The target is a bacterial HTH arsR-type domain-containing protein.

Target sequence: MIMDLLAHKDYLRILKAVQRKPMRFGEIQKELGLNPAQVDRAMKYLRKGLWVVPRVVPSEKGRLLVEYEIGKRGAAFLRSFKIFSDDASQHQAELGADAVAELQSLLQ

Starting nanobody, numbered sequentially along the chain: QVQLVESGGGLAQAGGSLRLSCAASGRISSTYIYAWFRQPPGKEREFVAAGFWNGSNAYYADSVKGRFTISRDNAKNTVYLQMNSLKPEDTAVYYCAAFDEYGVIEPYNAAYWGQGTQVTVSS

All complexes described here are computed models, and the binding outcomes drawn from them are predictions, not measurements.

## Design 1: F52->R + Y59->L

For the F52->R + Y59->L variant, binding probably deteriorates sharply relative to the starting nanobody, the first baseline. In the baseline's CDR2, F52 lies against target P54, R55, V56 and V66, and Y59 against target V56 and L64. The variant cannot be placed reliably. This largely nonpolar strand surface may need the aromatic rings, though the two edits cannot be judged separately.

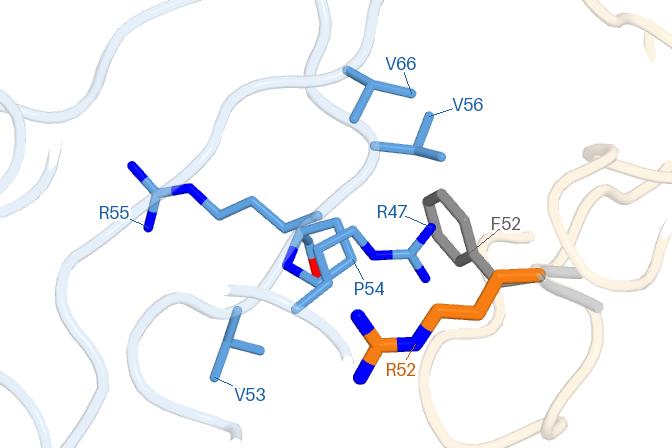
F52->R overlaid on the baseline pose near target P54, R55, V56 and V66, with the old side chain gray, the new one orange and target residues blue. Dashes in these pictures mark polar contacts in a single prediction; the text goes by what most predictions agree on, which may be fewer bonds.

## Design 2: F52->W

On this prediction, F52->W would make binding weaker. Tryptophan keeps an aromatic ring at the position facing target P54 to V56, but adds bulk. No dependable pose emerges, so a poorer fit is only an inference.

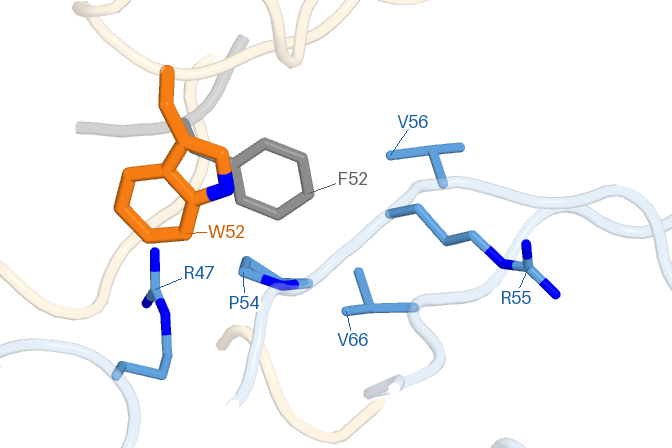
F52->W overlaid on the baseline pose, beside target R47, P54, V56 and V66.

## Design 3: S56->Y

With S56->Y introduced, predicted affinity holds roughly steady. Neither side chain at this CDR2 position keeps in contact with the target. Binder N54 and V104 lose contacts with target R47 and R63 respectively, at little apparent cost. The starting nanobody remains the baseline.

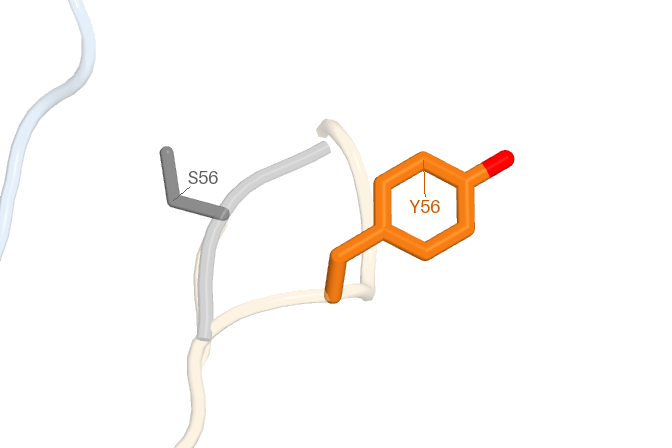
S56->Y with the old binder overlaid on the new pose and no target residue near enough to draw.

## Design 4: N57->T

Grafting N57->T onto the baseline improves its modeled grip. N57 in CDR2 has no lasting partner, whereas threonine hydrogen-bonds to the backbone of target P54, plausibly because its short, branched side chain positions a hydroxyl well. Binder N54 now bonds to target R47 through its own backbone. This design becomes the baseline.

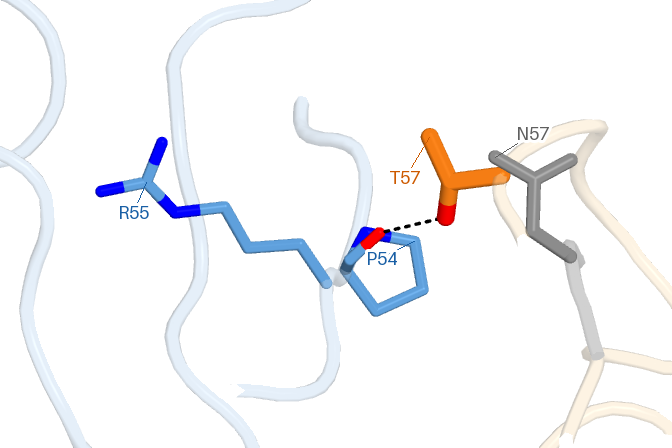
N57->T beside target P54 and R55.

## Design 5: N54->D

For the N54->D variant, binding probably deteriorates. N54 in CDR2 hydrogen-bonds to the backbone of target R47 and K48. Aspartate instead forms a salt bridge with R47, which also gains a bond to the backbone of binder S30. In this setting, the charge pair seems not to repay the loss of the amide's hydrogen bonds.

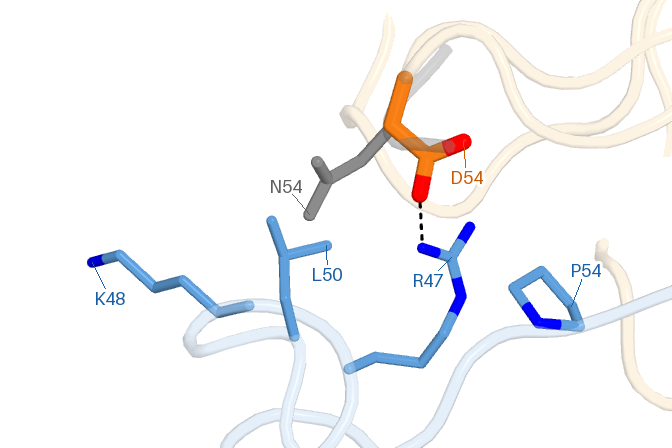
N54->D near target R47, K48, L50 and P54.

## Design 6: V104->F + I105->F

V104->F + I105->F is predicted to weaken binding. In CDR3, V104 only grazes target L64, while F104 rests on target R63 and L65. F105 keeps the isoleucine's contacts with target V56 and L64 and adds V66. Binder N54, however, loses hydrogen bonds to target R47, so the extra bulk may disturb the fit elsewhere.

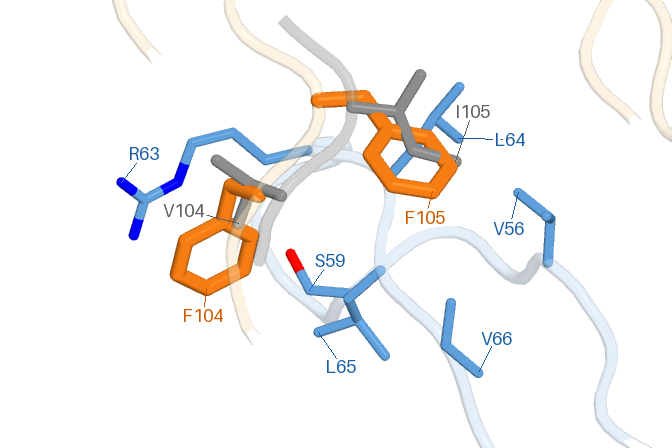
V104->F + I105->F among target V56, R63, L64, L65 and V66.

## Design 7: F52->W

With F52->W introduced into the baseline carrying T57, predicted affinity falls steeply. Phenylalanine sits on target P54, R55, V56 and V66, but the tryptophan variant again finds no reliable pose, leaving no new contacts to explain the drop.

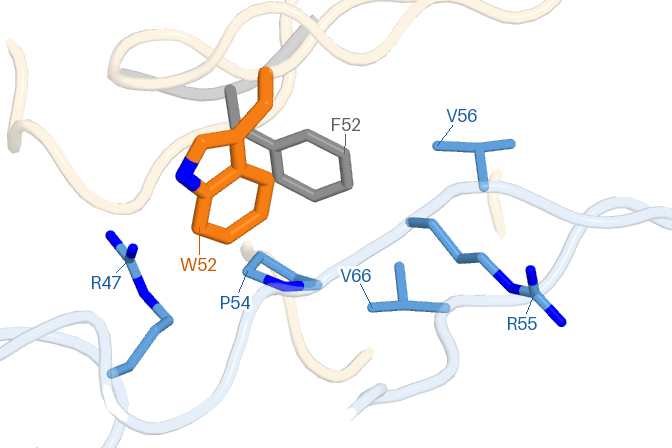
F52->W near target R47, P54, R55, V56 and V66.

## Design 8: G55->V

Adding G55->V to the baseline tightens its predicted hold. Glycine makes no stable contact, while valine gives CDR2 a nonpolar surface against the ring of target P54. That packing appears to outweigh the loss of the hydrogen bond from binder T57 to the same proline's backbone. The baseline now carries V55 and T57.

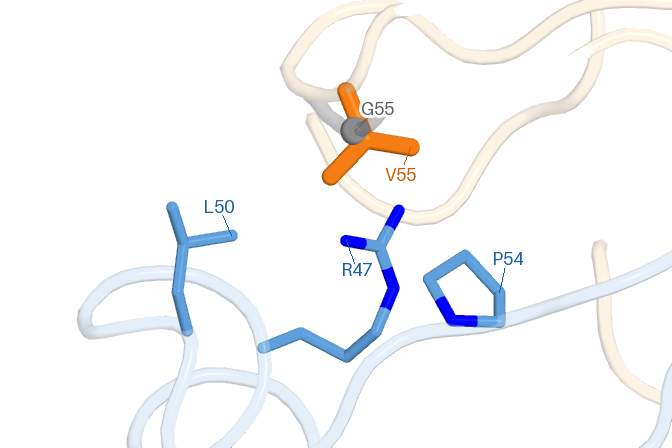
G55->V beside target R47, L50 and P54.

## Design 9: I33->Y

For the I33->Y variant, binding probably deteriorates greatly. Both side chains reach from CDR1 to target V66, but the larger ring seems to unsettle its neighbors. Target R47 loses its salt bridge with binder E101 and a hydrogen bond with binder N54, and binder Y59 leaves target P58.

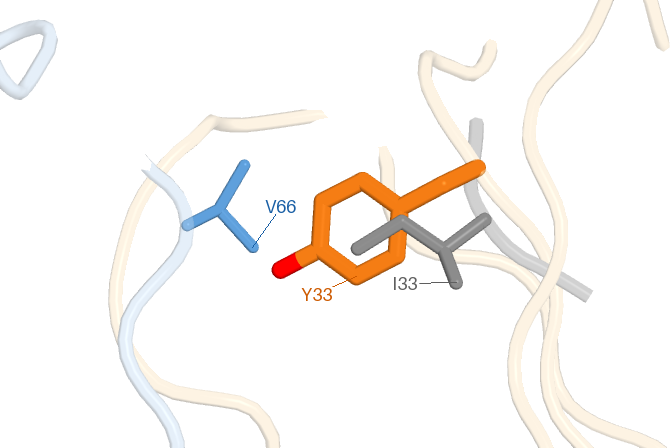
I33->Y next to target V66.

## Design 10: Y102->R

On this prediction, Y102->R would make binding little different. Y102 in CDR3 lies against target F25 and D40 and hydrogen-bonds to the latter. Arginine keeps the F25 contact and forms a salt bridge with D40, apparently an even exchange. The baseline keeps tyrosine.

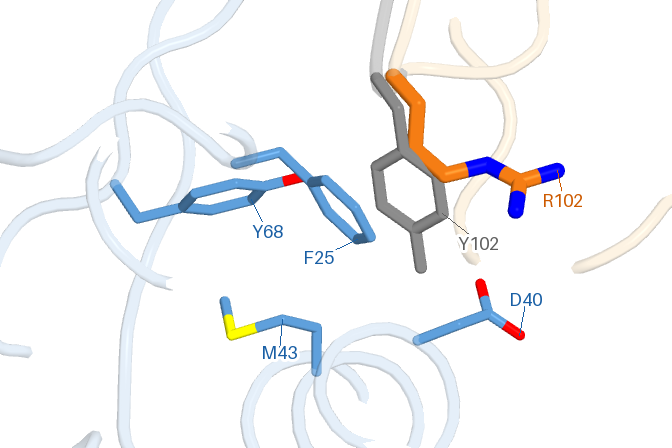
Y102->R among target F25, D40, M43 and Y68.

## Design 11: E101->D

With E101->D introduced, computed affinity falls sharply. Either acid in CDR3 forms a salt bridge with target R47 and a hydrogen bond with target Y68. Holding both with a shorter side chain may shift the binder, whose F52 loses touch with target V66, but the contacts do not explain so large a drop.

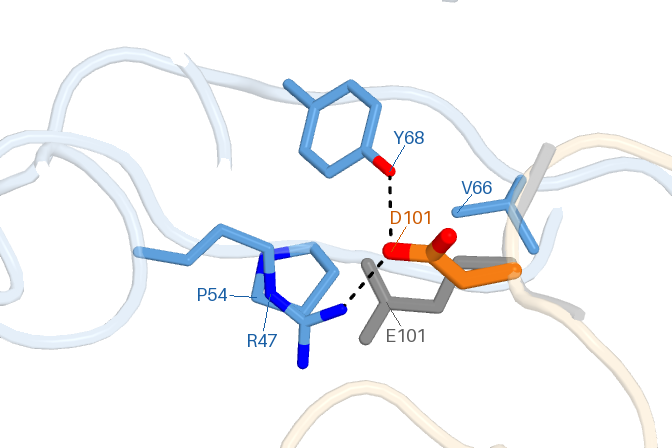
E101->D near target R47, P54, V66 and Y68.

## Design 12: Y102->F + I105->V

Grafting Y102->F + I105->V onto the baseline loosens its modeled grip. Lacking the hydroxyl, F102 gives up target D40 and settles against target F25, M43, K44 and Y68. V105 keeps the backbone bond with target L64 but no longer reaches target V56. Either loss could be responsible.

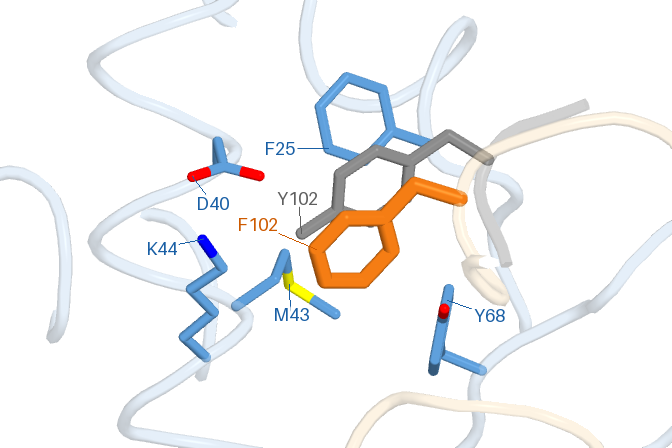
Y102->F among target F25, D40, M43, K44 and Y68.

## Design 13: S30->R + N54->K

For the S30->R + N54->K variant, binding probably weakens. S30 in CDR1 brushes target R47, whereas R30 finds no steady partner. K54 trades the asparagine's bonds to R47 for a bond to the backbone of target K48 and contact with target L50. Positive charge near R47 may be unfavorable, though neither edit is tested alone.

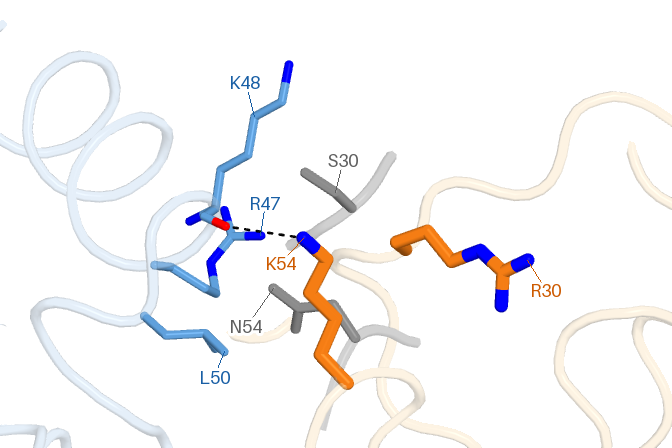
S30->R + N54->K near target R47, K48 and L50.

## Design 14: I33->V + N54->D + Y102->R

I33->V + N54->D + Y102->R is expected to strengthen binding. V33 eases away from target V66, and D54 replaces hydrogen bonds to target R47 with a salt bridge. R102 stays on target F25, pairs with target D40 and bonds through its backbone to target R24. The backbone of binder T31 also bonds to R47, and binder T57 regains target P54.

On earlier baselines, N54->D alone is unfavorable and Y102->R neutral, so the gain may reflect V33, the combination or the changed background. All three edits enter the baseline.

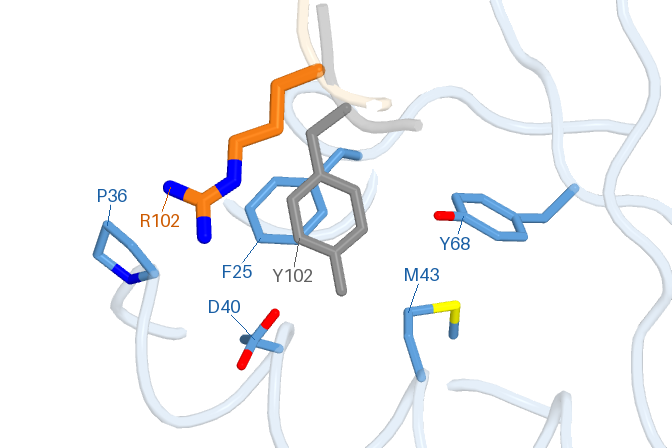
Y102->R among target F25, P36, D40, M43 and Y68.

## Design 15: I105->L

With I105->L introduced, predicted affinity stays about level. Leucine, a nonpolar side chain of the same size, preserves the packing against target V56 and L64 and the backbone bond to L64. The branch point seems to matter little, and the baseline keeps isoleucine.

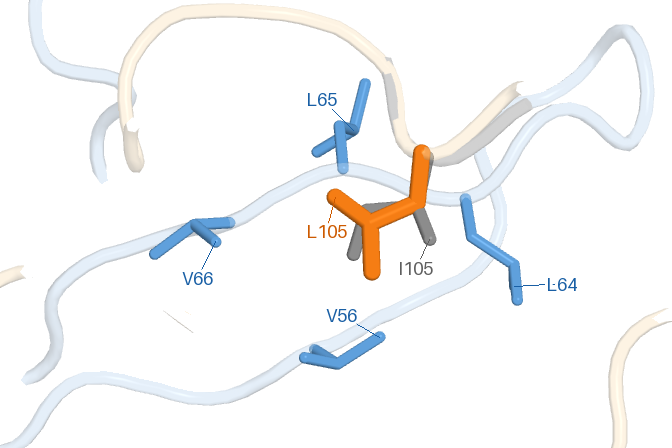
I105->L beside target V56, L64, L65 and V66.

## Design 16: F52->W

Placing F52->W on this baseline loosens its predicted hold. Tryptophan keeps the phenylalanine's partners and also presses on target R47, which loses its salt bridge with binder E101 and its bond to binder T31. The larger ring may be crowding the arginine, consistent with the earlier tryptophan designs.

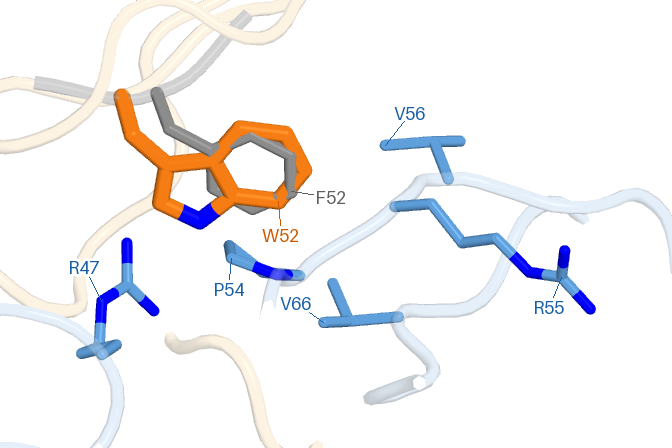
F52->W among target R47, P54, R55, V56 and V66.

## Design 17: E101->D + A111->L

For the E101->D + A111->L variant, binding probably improves. E101 pairs with target R47 but also lies near the like charge of target D40. D101 does neither, resting on target V66 and Y68 and keeping the hydrogen bond to Y68. Position 111 in CDR3 has no stable target contact before or after.

With binder D54 now serving R47, a shorter acid may escape repulsion at less cost than in design 11, although a contribution from L111 cannot be excluded. Both edits join the baseline.

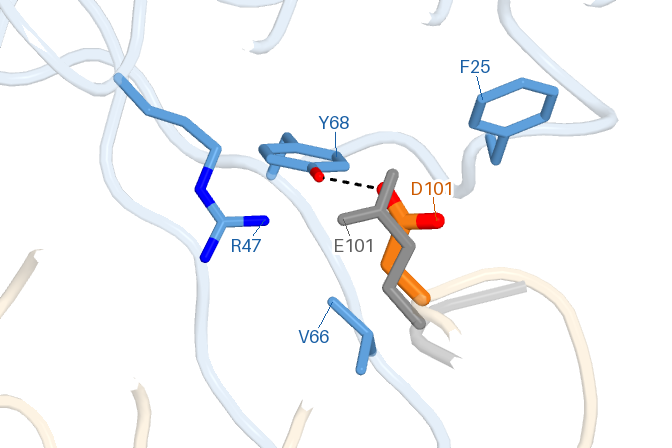
E101->D near target F25, R47, V66 and Y68.

## Design 18: R102->H

On this prediction, R102->H would leave binding much the same. Histidine retains the contact with target F25 and the backbone bond to target R24, but not the salt bridge with target D40, which therefore seems dispensable here. The baseline keeps arginine.

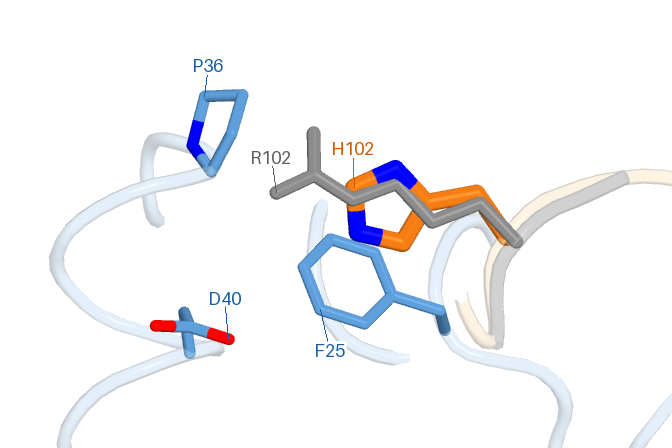
R102->H beside target F25, P36 and D40.

## Design 19: G103->N + E106->Y + Y108->H

With G103->N + E106->Y + Y108->H introduced in CDR3, predicted affinity falls. G103 skims target R24, L64 and L65, while E106 lies against target R63 and Y108 hydrogen-bonds to it. Afterward, Y106 only grazes R63, and N103 and H108 have no steady partners. Releasing R63 is a plausible cause, but no edit is isolated.

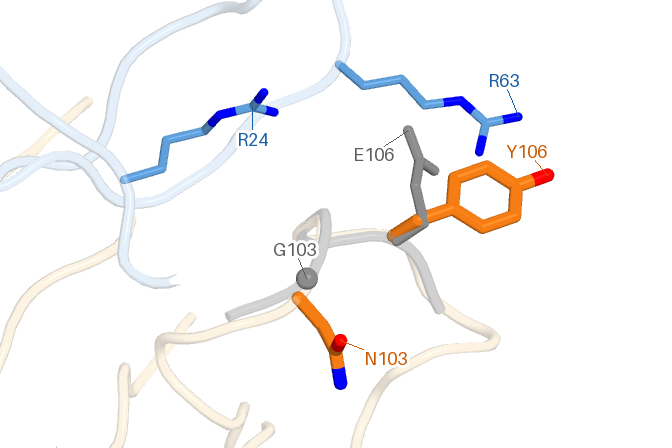
G103->N + E106->Y near target R24 and R63.

## What the target asks of a binder

Design 17 is the best overall, with a confidently modeled interface and much stronger predicted binding than the starting nanobody. It carries I33->V + N54->D + G55->V + N57->T + E101->D + Y102->R + A111->L.

Final sequence: QVQLVESGGGLAQAGGSLRLSCAASGRISSTYVYAWFRQPPGKEREFVAAGFWDVSTAYYADSVKGRFTISRDNAKNTVYLQMNSLKPEDTAVYYCAAFDDRGVIEPYNALYWGQGTQVTVSS

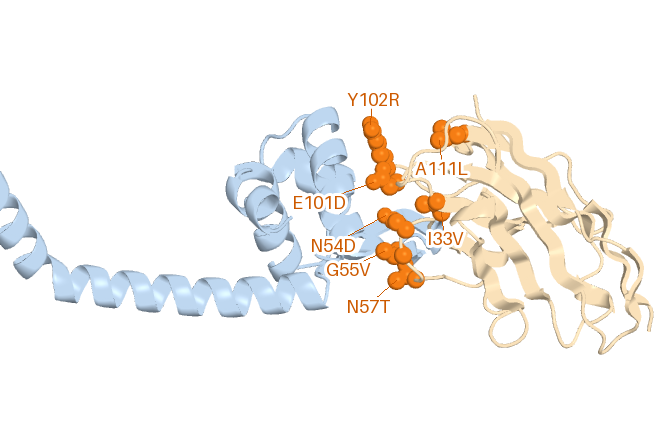
The final complex, with the target pale blue, the binder pale orange and side chains that differ from the start as orange spheres.

The predictions favor closely fitted nonpolar cover for the target's strands around P54, V56, L64 and V66. Binder F52, V55, Y59, I105 and framework F47 supply it, with leucine serving about as well at 105. Hydrogen bonds from binder T57 and the backbone of I105 fasten this cover to the target's backbone.

Around that core, the favored design gives the target's arginines polar partners: binder D54 and the T31 backbone for R47, and binder E106 and Y108 for R63. Binder position 101 holds an acid that bonds to target Y68. Position 102 appears to suit a side chain that lies on target F25 and also bears a polar group, such as tyrosine, arginine or histidine. The aspartates at binder 54 and 101 depend on context, since each is unfavorable when tried alone and is adopted only in combination.

The predictions disfavor extra bulk in the binder's core, especially tryptophan at 52 and tyrosine at 33. Less certainly, because the edits come in groups, they argue against paired phenylalanines at 104 and 105, positive charge near target R47, and removing the partners of target R63.